Client: My starting design is a 69-residue minibinder: SSDFLMILMKLPDGEYVMIKVSEDRSEARAVNNPKVTVEIIDGNKVLVTLKDGRKFILDLDTQTYTELN

Its target is a DUF6129 domain-containing protein from Gammaproteobacteria: MLEEALLDNLAAQAAQAPLDDARLAELRLAFPGLSLTLCSDNDVPPKLQPVRGGEGFSLYLVDAREHCASLTNDAQNASGVVLALHDDD

Predicted structure:
């Protein structure tokens, strides 16, 4: 279960700097125990809705209850986050 | 097509690889880890090869995987 306050705080911190590998490492330290993964938003199935976002990125949830994990909109059963980067304009 | 399947497979180091599989299951790739390679086998399985040479078979219907020895 991922709390709304945690998602709000993560989105606010993710918005503070460009999301590269070094920034991801900083975020992982700030949110220990939360699975954080980076990808392009072009690789997110379009039927999913972001749960949070900022300039240049969207947040999606990960359900890891099964053998393979999957992207989800269900925060009650989520344990991780994917940060999906938008294309540059 | 925008109806691709996205599967997250946990690697031995604890990180996830994101495996994107086309709707018709003709193509698959690891989208967030350039050192992992993937290959469609038999139309419903994916061979996942790690950088260190370890291999896994991912079943697309059950979304489970096992290590090959």
């Amino acid at each position: 279960m991922l709390e709304e306050a945690l998602l709000d705080n993560l989105a606010a911190q993710a918005a503070q700097a460009p999301l590269d590998d070094a920034r991801l490492a900083e975020l992982r330290l700030a949110f220990p125990g939360l699975s954080l993964t980076l990808c392009s938003d072009n690789d997110v199935p379009p039927k999913l809705q972001p749960v949070r976002g900022g300039e240049g990125f969207s947040l999606y949830l990960v359900d890891a209850r099964e053998h393979c994990a999957s992207l989800t909109n269900d925060a009650q059963n989520a344990s991780g986050v994917v940060l999906a980067l938008h294309d540059d304009d | 097509s925008s109806d691709f399947l996205m599967i997250l497979m946990k690697l031995p180091d604890g990180e996830y690889v994101m495996i994107k599989v086309s709707e018709d299951r003709s193509e698959a790739r690891a989208v967030n880890n350039p050192k992992v390679t993937v290959e469609i086998i038999d139309g419903n399985k994916v061979l996942v090869t790690l950088k260190d040479g370890r291999k896994f078979i991912l079943d697309l219907d059950t979304q489970t995987y096992t290590e090959l020895n």

How does the binder sit?

Consultant: Binder F4 and M6 rest against target D43 and P45, while binder K20 and R29 form salt bridges with that same aspartate. Binder L8, Y16 and M18 cover a largely nonpolar target patch including A69, L71 and V82. Binder Q63 and Y65 hold the target loop at H67 and C68. The structures are computed, not measured, so every binding effect is a prediction too.

Client: Binder F4 touches target D43, V44 and P45, Y16 touches target A69, and V31 target D43. Does F4Y/Y16N/V31Y make the binder less sticky?

Consultant: Yes, it is predicted to be far less sticky. No reliable bound arrangement emerges, so contacts cannot show which mutation is responsible.

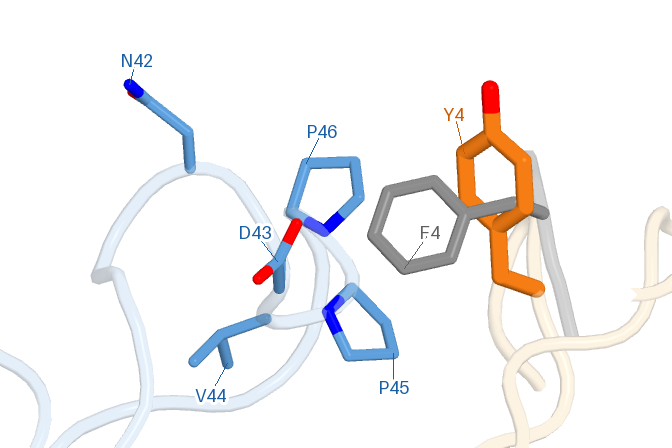
F4Y beside target N42 to P46, with the old side chain gray, the new one orange and target residues blue. The close-ups each come from a single predicted structure, whose polar contacts are dashed; a bond that most other predictions lack is treated as absent in the text.

Client: Binder Q63 lies against target C68, and their backbones share a hydrogen bond. Summarise the consequence of Q63D.

Consultant: Reduced binding is expected. D63 only grazes the loop, and both its backbone bond and binder Y65's bond to target H67 disappear. The side chain may influence how the neighbouring backbone settles.

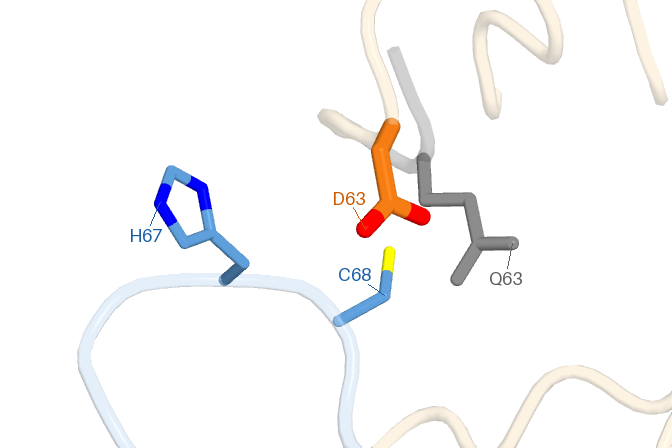
Q63D beside target H67 and C68.

Client: Binder E15 forms a salt bridge with target R28, and Y16 touches target A69. Estimate whether E15D/Y16Q improves, impairs or maintains binding.

Consultant: It likely impairs predicted binding severely, leaving no trustworthy model of the complex. A shorter acid might miss the arginine, and glutamine lacks the ring's packing surface.

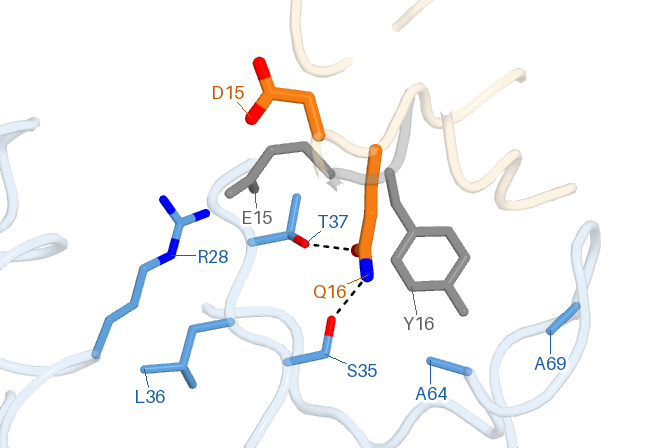
E15D/Y16Q near target R28, S35, T37 and A69.

Client: Binder I7 touches target C68, V31 meets target D43, and N32 brushes target T37 and L38. Should I7V/V31I/N32L bind worse than the current lead?

Consultant: Yes, far worse in the prediction. Its placement is too uncertain for contacts to explain why.

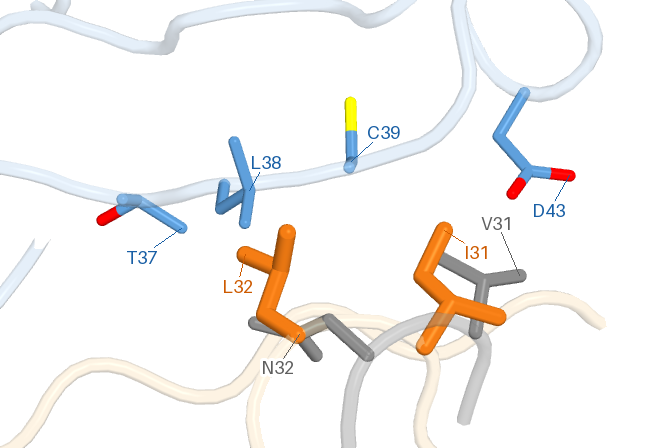
V31I/N32L near target T37, L38, C39 and D43.

Client: Binder M6 rests on target D43 and P45, and Q63 bonds to target C68. Is the M6H/Q63R mutant less sticky?

Consultant: Yes, it is modelled as less sticky. H6 bonds to the backbone of target D43 and R63 keeps its backbone bond, but binder F4 loses its packing. The new polar contact may be poor compensation for that.

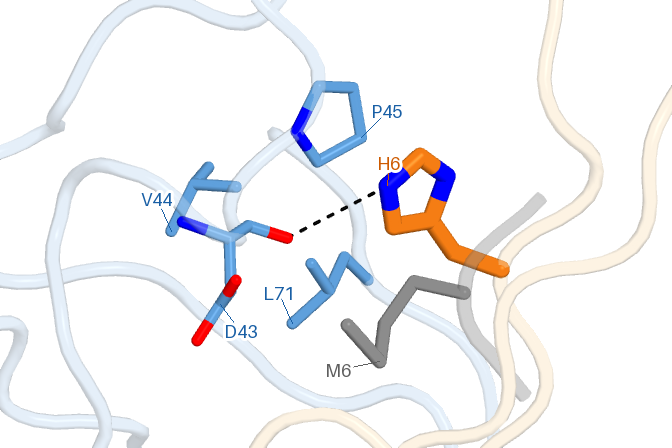
M6H among target D43, V44, P45 and L71.

Client: Binder S2 touches target P46, Y16 target A69, and M18 target T37, C39 and V82. What is the consequence of S2M/Y16I/M18W?

Consultant: Reduced predicted binding. W18 adds target L71, but M2 and I16 make only glancing contact, and the bridge to target R28 and backbone bond to target C68 vanish. Those losses seem to outweigh the extra packing.

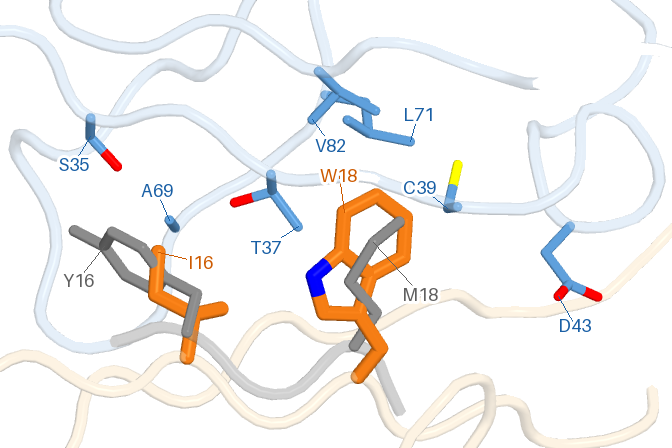
Y16I/M18W near target S35, T37, C39, L71 and V82.

Client: Binder F4 covers target D43 to P45, M9 has no steady contact, and Y65 holds target H67 and C68. What is your estimate for F4Y/M9P/Y65F?

Consultant: It is expected to impair binding. Y4 gains hydrogen bonds to the target backbone, but F65 hardly reaches the loop and binder Q63 loses its backbone bond. The missing hydroxyl could matter, as could proline, which tends to disrupt strands.

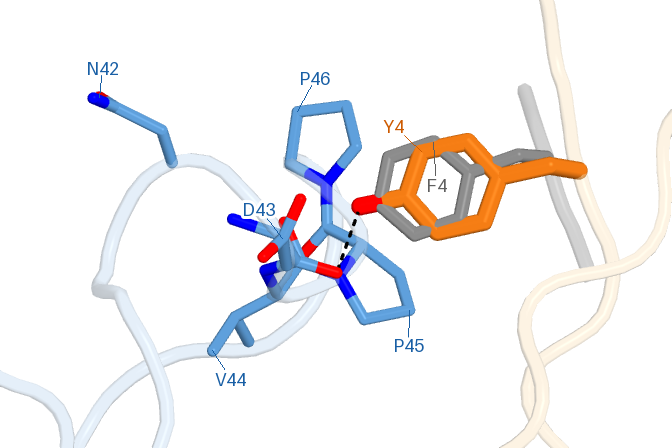
F4Y beside target D43, V44, P45 and P46.

Client: Binder L8 touches target V62, A69 and L71, with a backbone bond to that alanine. To help decide what to keep, should L8I bind worse than the current lead?

Consultant: No, it is predicted to bind better and becomes the current lead. I8 keeps the bond and trades target V62 for S70. Binder G14 now bonds to target S35, and Y16 moves from target A69 to T37 and G80. Isoleucine branches near the backbone, which suits strands and may reseat this face.

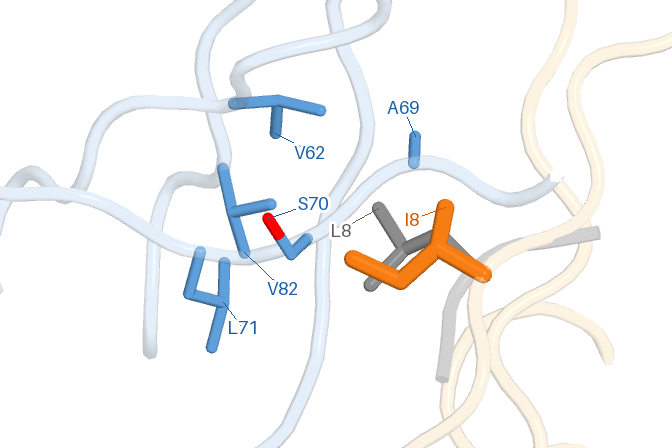
L8I among target V62, A69, S70 and L71.

Client: Binder V31 leans on target D43. Does V31I make it less sticky?

Consultant: No, it is computed to be about equally sticky, so valine stays. I31 also reaches target C39, but binder E15 loses its bridge to target R28, perhaps cancelling the gain.

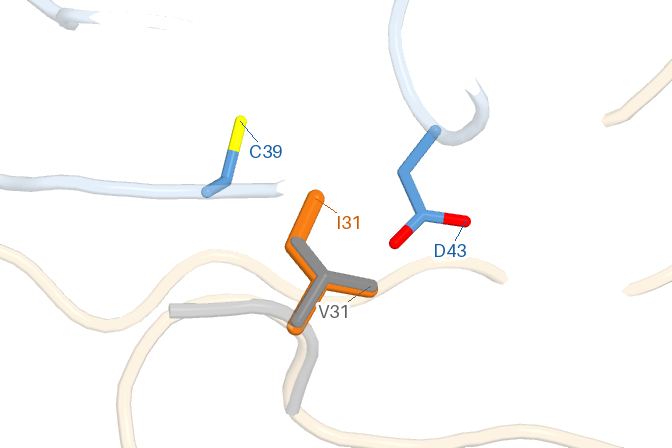
V31I beside target C39 and D43.

Client: Binder I7 touches target C68, K20 pairs with target D43, and Q63 now only skims target H67 and C68. Sum up I7Y/K20R/Q63D.

Consultant: Enhanced binding is predicted, and all three carry forward. R20 keeps the salt bridge and adds a bond to the backbone of target N42. D63 rests on target C68, while Y7 has no steady partner. Arginine's extra hydrogen-bond donors may help, but no mutant isolates them. Q63D alone hurts the starting design, so either its context matters or its companions outweigh it.

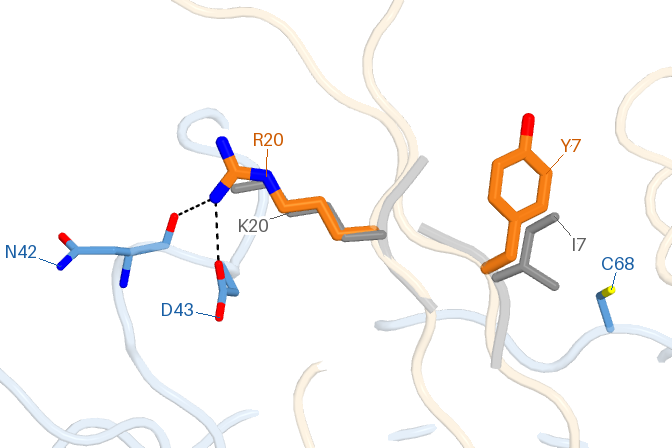
I7Y/K20R with target N42, D43 and C68.

Client: Binder I8 lies along target A69, S70 and L71, and R29 pairs with target D43. Does I8N/R29W improve, impair or maintain binding?

Consultant: It likely impairs it greatly, and the prediction offers no dependable complex. Putting a polar group on a nonpolar patch and removing a salt bridge could each be costly.

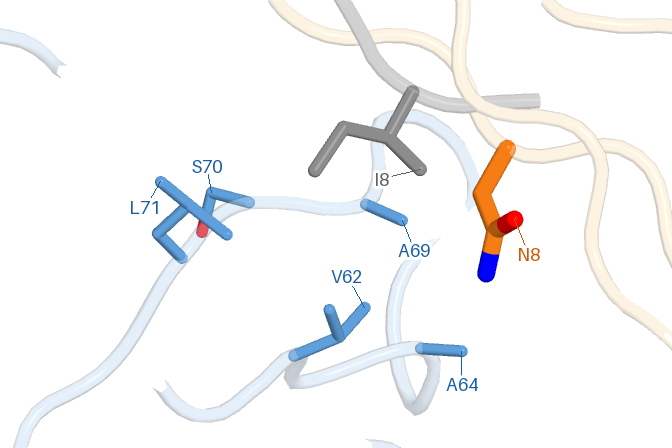
I8N near target V62, A69, S70 and L71.

Client: Binder I8 touches target A69 to L71, Y16 covers target S35, T37, V62 and G80, and Y65 bonds to the backbone of target H67. Should I8L/Y16F/Y65F bind worse than the current lead?

Consultant: Yes, much worse is the prediction. All three still touch the target, but F65 lacks the hydroxyl for that bond, and binder N32 loses a hydrogen bond to target T37. Both losses may contribute.

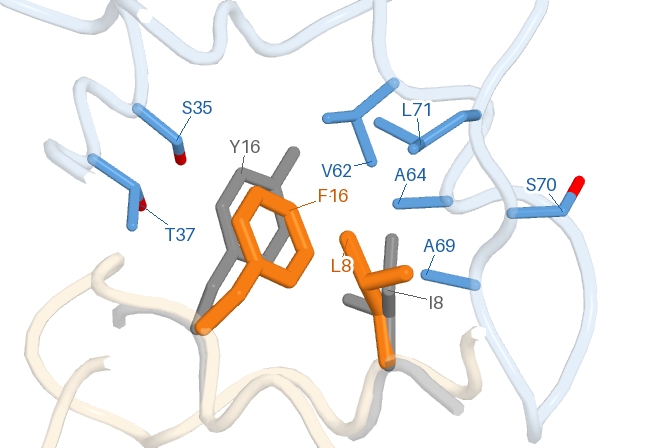
I8L/Y16F among target S35, T37, V62, A69 and L71.

Client: Binder F4 spans target D43 to P46, and V31 touches target D43. Is F4M/V31H less sticky?

Consultant: Yes, far less sticky as modelled. H31 hydrogen-bonds to target D43, but M4 finds no lasting contact and binder R29 loses its salt bridge. Flexible methionine may replace a flat ring poorly, and histidine may compete for the aspartate.

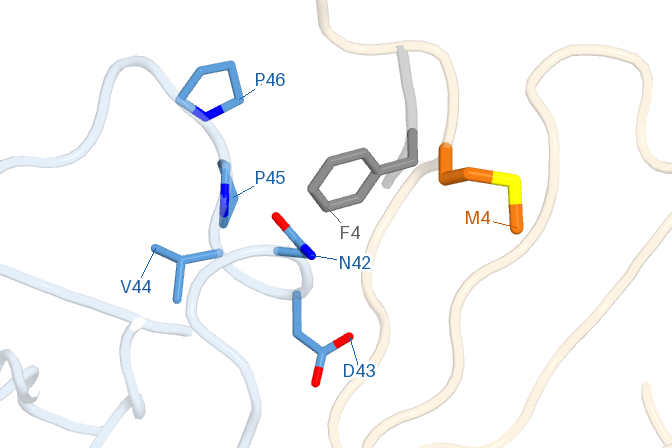
F4M beside target N42 to P46.

Client: Binder Y65 lies against target H67 and C68 and bonds to the histidine's backbone. Summarise the effect of Y65M.

Consultant: Sharply reduced predicted binding. M65 has no stable hold on the target. As a lone mutation, it suggests that the ring, the hydroxyl or both secure this loop.

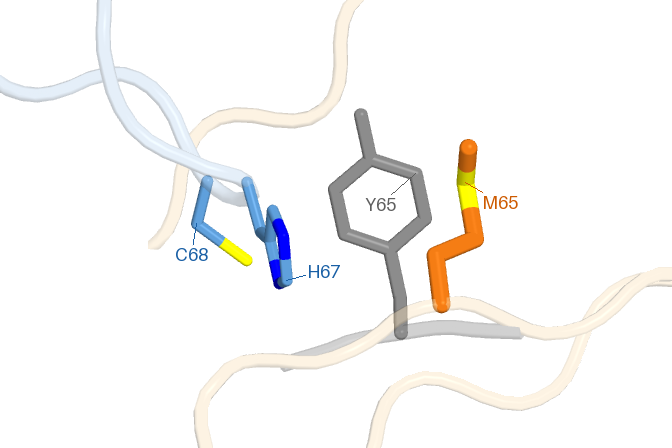
Y65M beside target H67 and C68.

Client: Binder I8 sits against target A69, S70 and L71. What do you estimate for I8L alone?

Consultant: It is expected to impair binding heavily. L8 keeps the backbone bond but swaps target S70 for V62. Binder Y16 leaves target G80, and N32 loses its bond to target T37. The two side chains are isomers, so shape probably matters here beyond greasiness. This mutation could also account for much of the I8L/Y16F/Y65F loss.

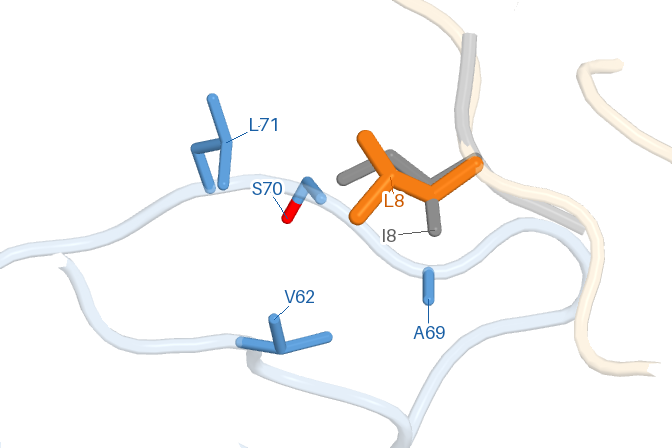
I8L among target V62, A69, S70 and L71.

Client: Binder R20 engages target N42 and D43, V31 touches target D43, and T64 brushes target H67 and C68. Should R20K/V31H/T64F bind worse than the current lead?

Consultant: Yes, it is predicted to bind far worse. K20 keeps the bridge, H31 bonds to target D43 and F64 meets target H67. However, the bond to target N42 goes, as does binder F4's packing on target D43 to P45, which plausibly costs more than the new contacts return.

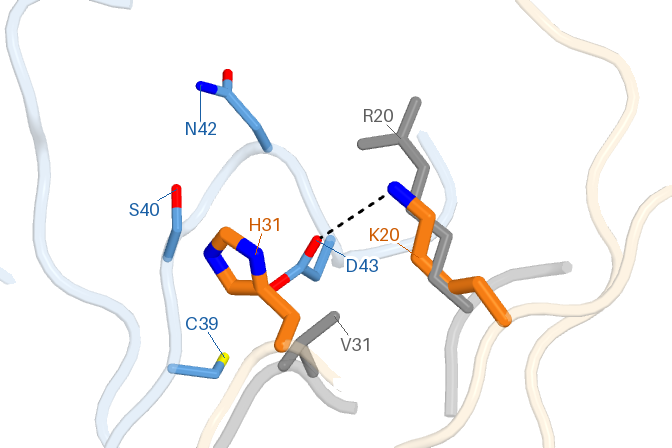
R20K/V31H near target C39, S40, N42 and D43.

Client: Binder Y16 covers target S35, T37, V62 and G80. Does Y16F make it less sticky?

Consultant: No, about equally sticky by prediction, and tyrosine stays. F16 touches the same residues, suggesting that the ring does the work and the hydroxyl is dispensable.

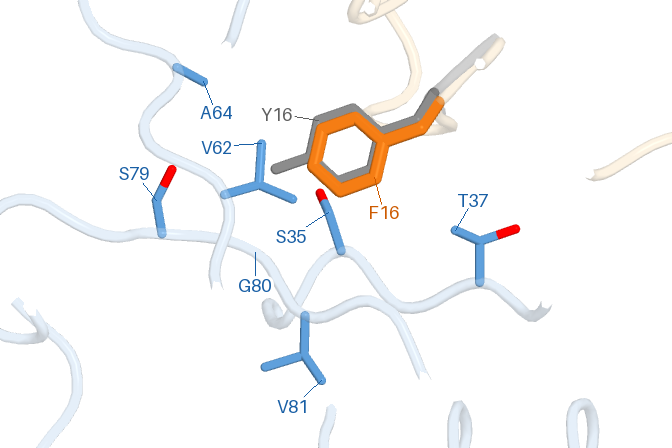
Y16F among target S35, T37, V62 and G80.

Client: Binder M6 touches target D43 and P45, while the binder's own T37 has no steady target contact. What is the consequence of M6L/T37V?

Consultant: Enhanced binding is expected, making this the current lead. L6 nestles against target P45 and L71, an apparently better match for a nonpolar side chain than the aspartate. Binder V37 still lacks a steady contact but might stabilise its strand, so the credit cannot be divided.

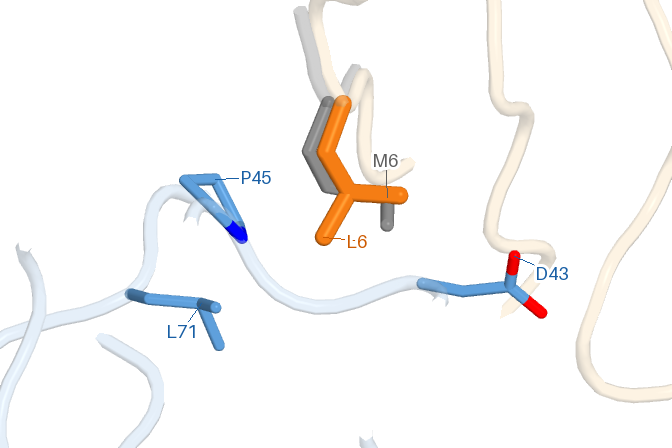
M6L beside target D43, P45 and L71.

Client: Binder F4 covers target D43 to P45, while R29 pairs with target D43 and V31 leans on it. Estimate the effect of F4Y/R29L/V31Y.

Consultant: It likely impairs modelled binding by a wide margin. Y31 reaches target S40 and makes a backbone bond to target D43, but Y4 and L29 have no lasting contacts. Losing both the ring packing and a salt bridge is a plausible cause.

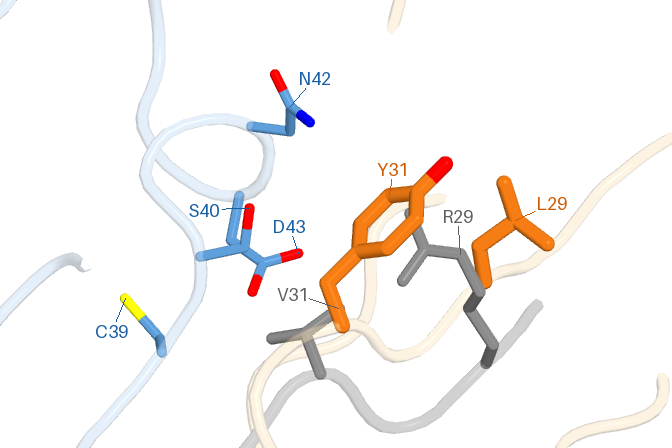
R29L/V31Y near target C39, S40, N42 and D43.

Client: Which design comes out best overall?

Consultant: The M6L/I7Y/L8I/K20R/T37V/Q63D mutant, which has a confidently modelled interface and is predicted to bind far better than the start: SSDFLLYIMKLPDGEYVMIRVSEDRSEARAVNNPKVVVEIIDGNKVLVTLKDGRKFILDLDTDTYTELN

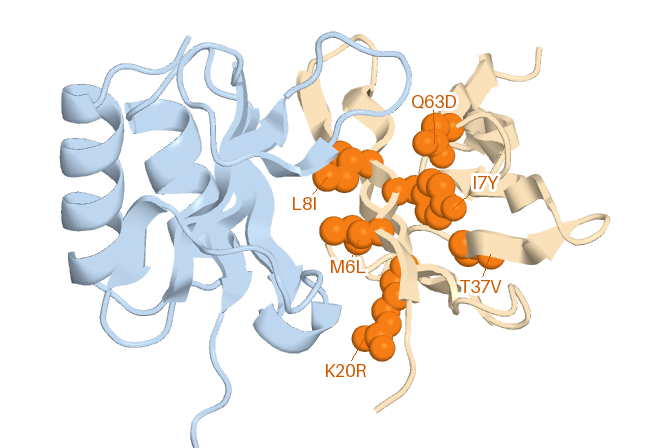
The final complex, with the target pale blue, the binder pale orange and side chains that differ from the start as orange spheres.

Client: So what does this target want from a binder?

Consultant: The predictions favor closely fitted nonpolar side chains supported by polar contacts. The clearest preferences are isoleucine at binder position 8, against target A69 to L71, and tyrosine at 65, against target H67 and C68. Binder position 16 accepts tyrosine or phenylalanine, and 31 valine or isoleucine. Combined mutations, which are weaker evidence, favor binder F4 and L6 around target P45, and arginines at 20 and 29 to meet the charge of target D43.

They disfavor leucine at binder position 8 and methionine at 65. Less certainly, they also disfavor polar amides at 8 or 16, histidine or tyrosine at 31, and replacing F4 or R29. A new hydrogen bond is not predicted to pay when it comes at the expense of binder F4's packing or Y65's hold on the loop.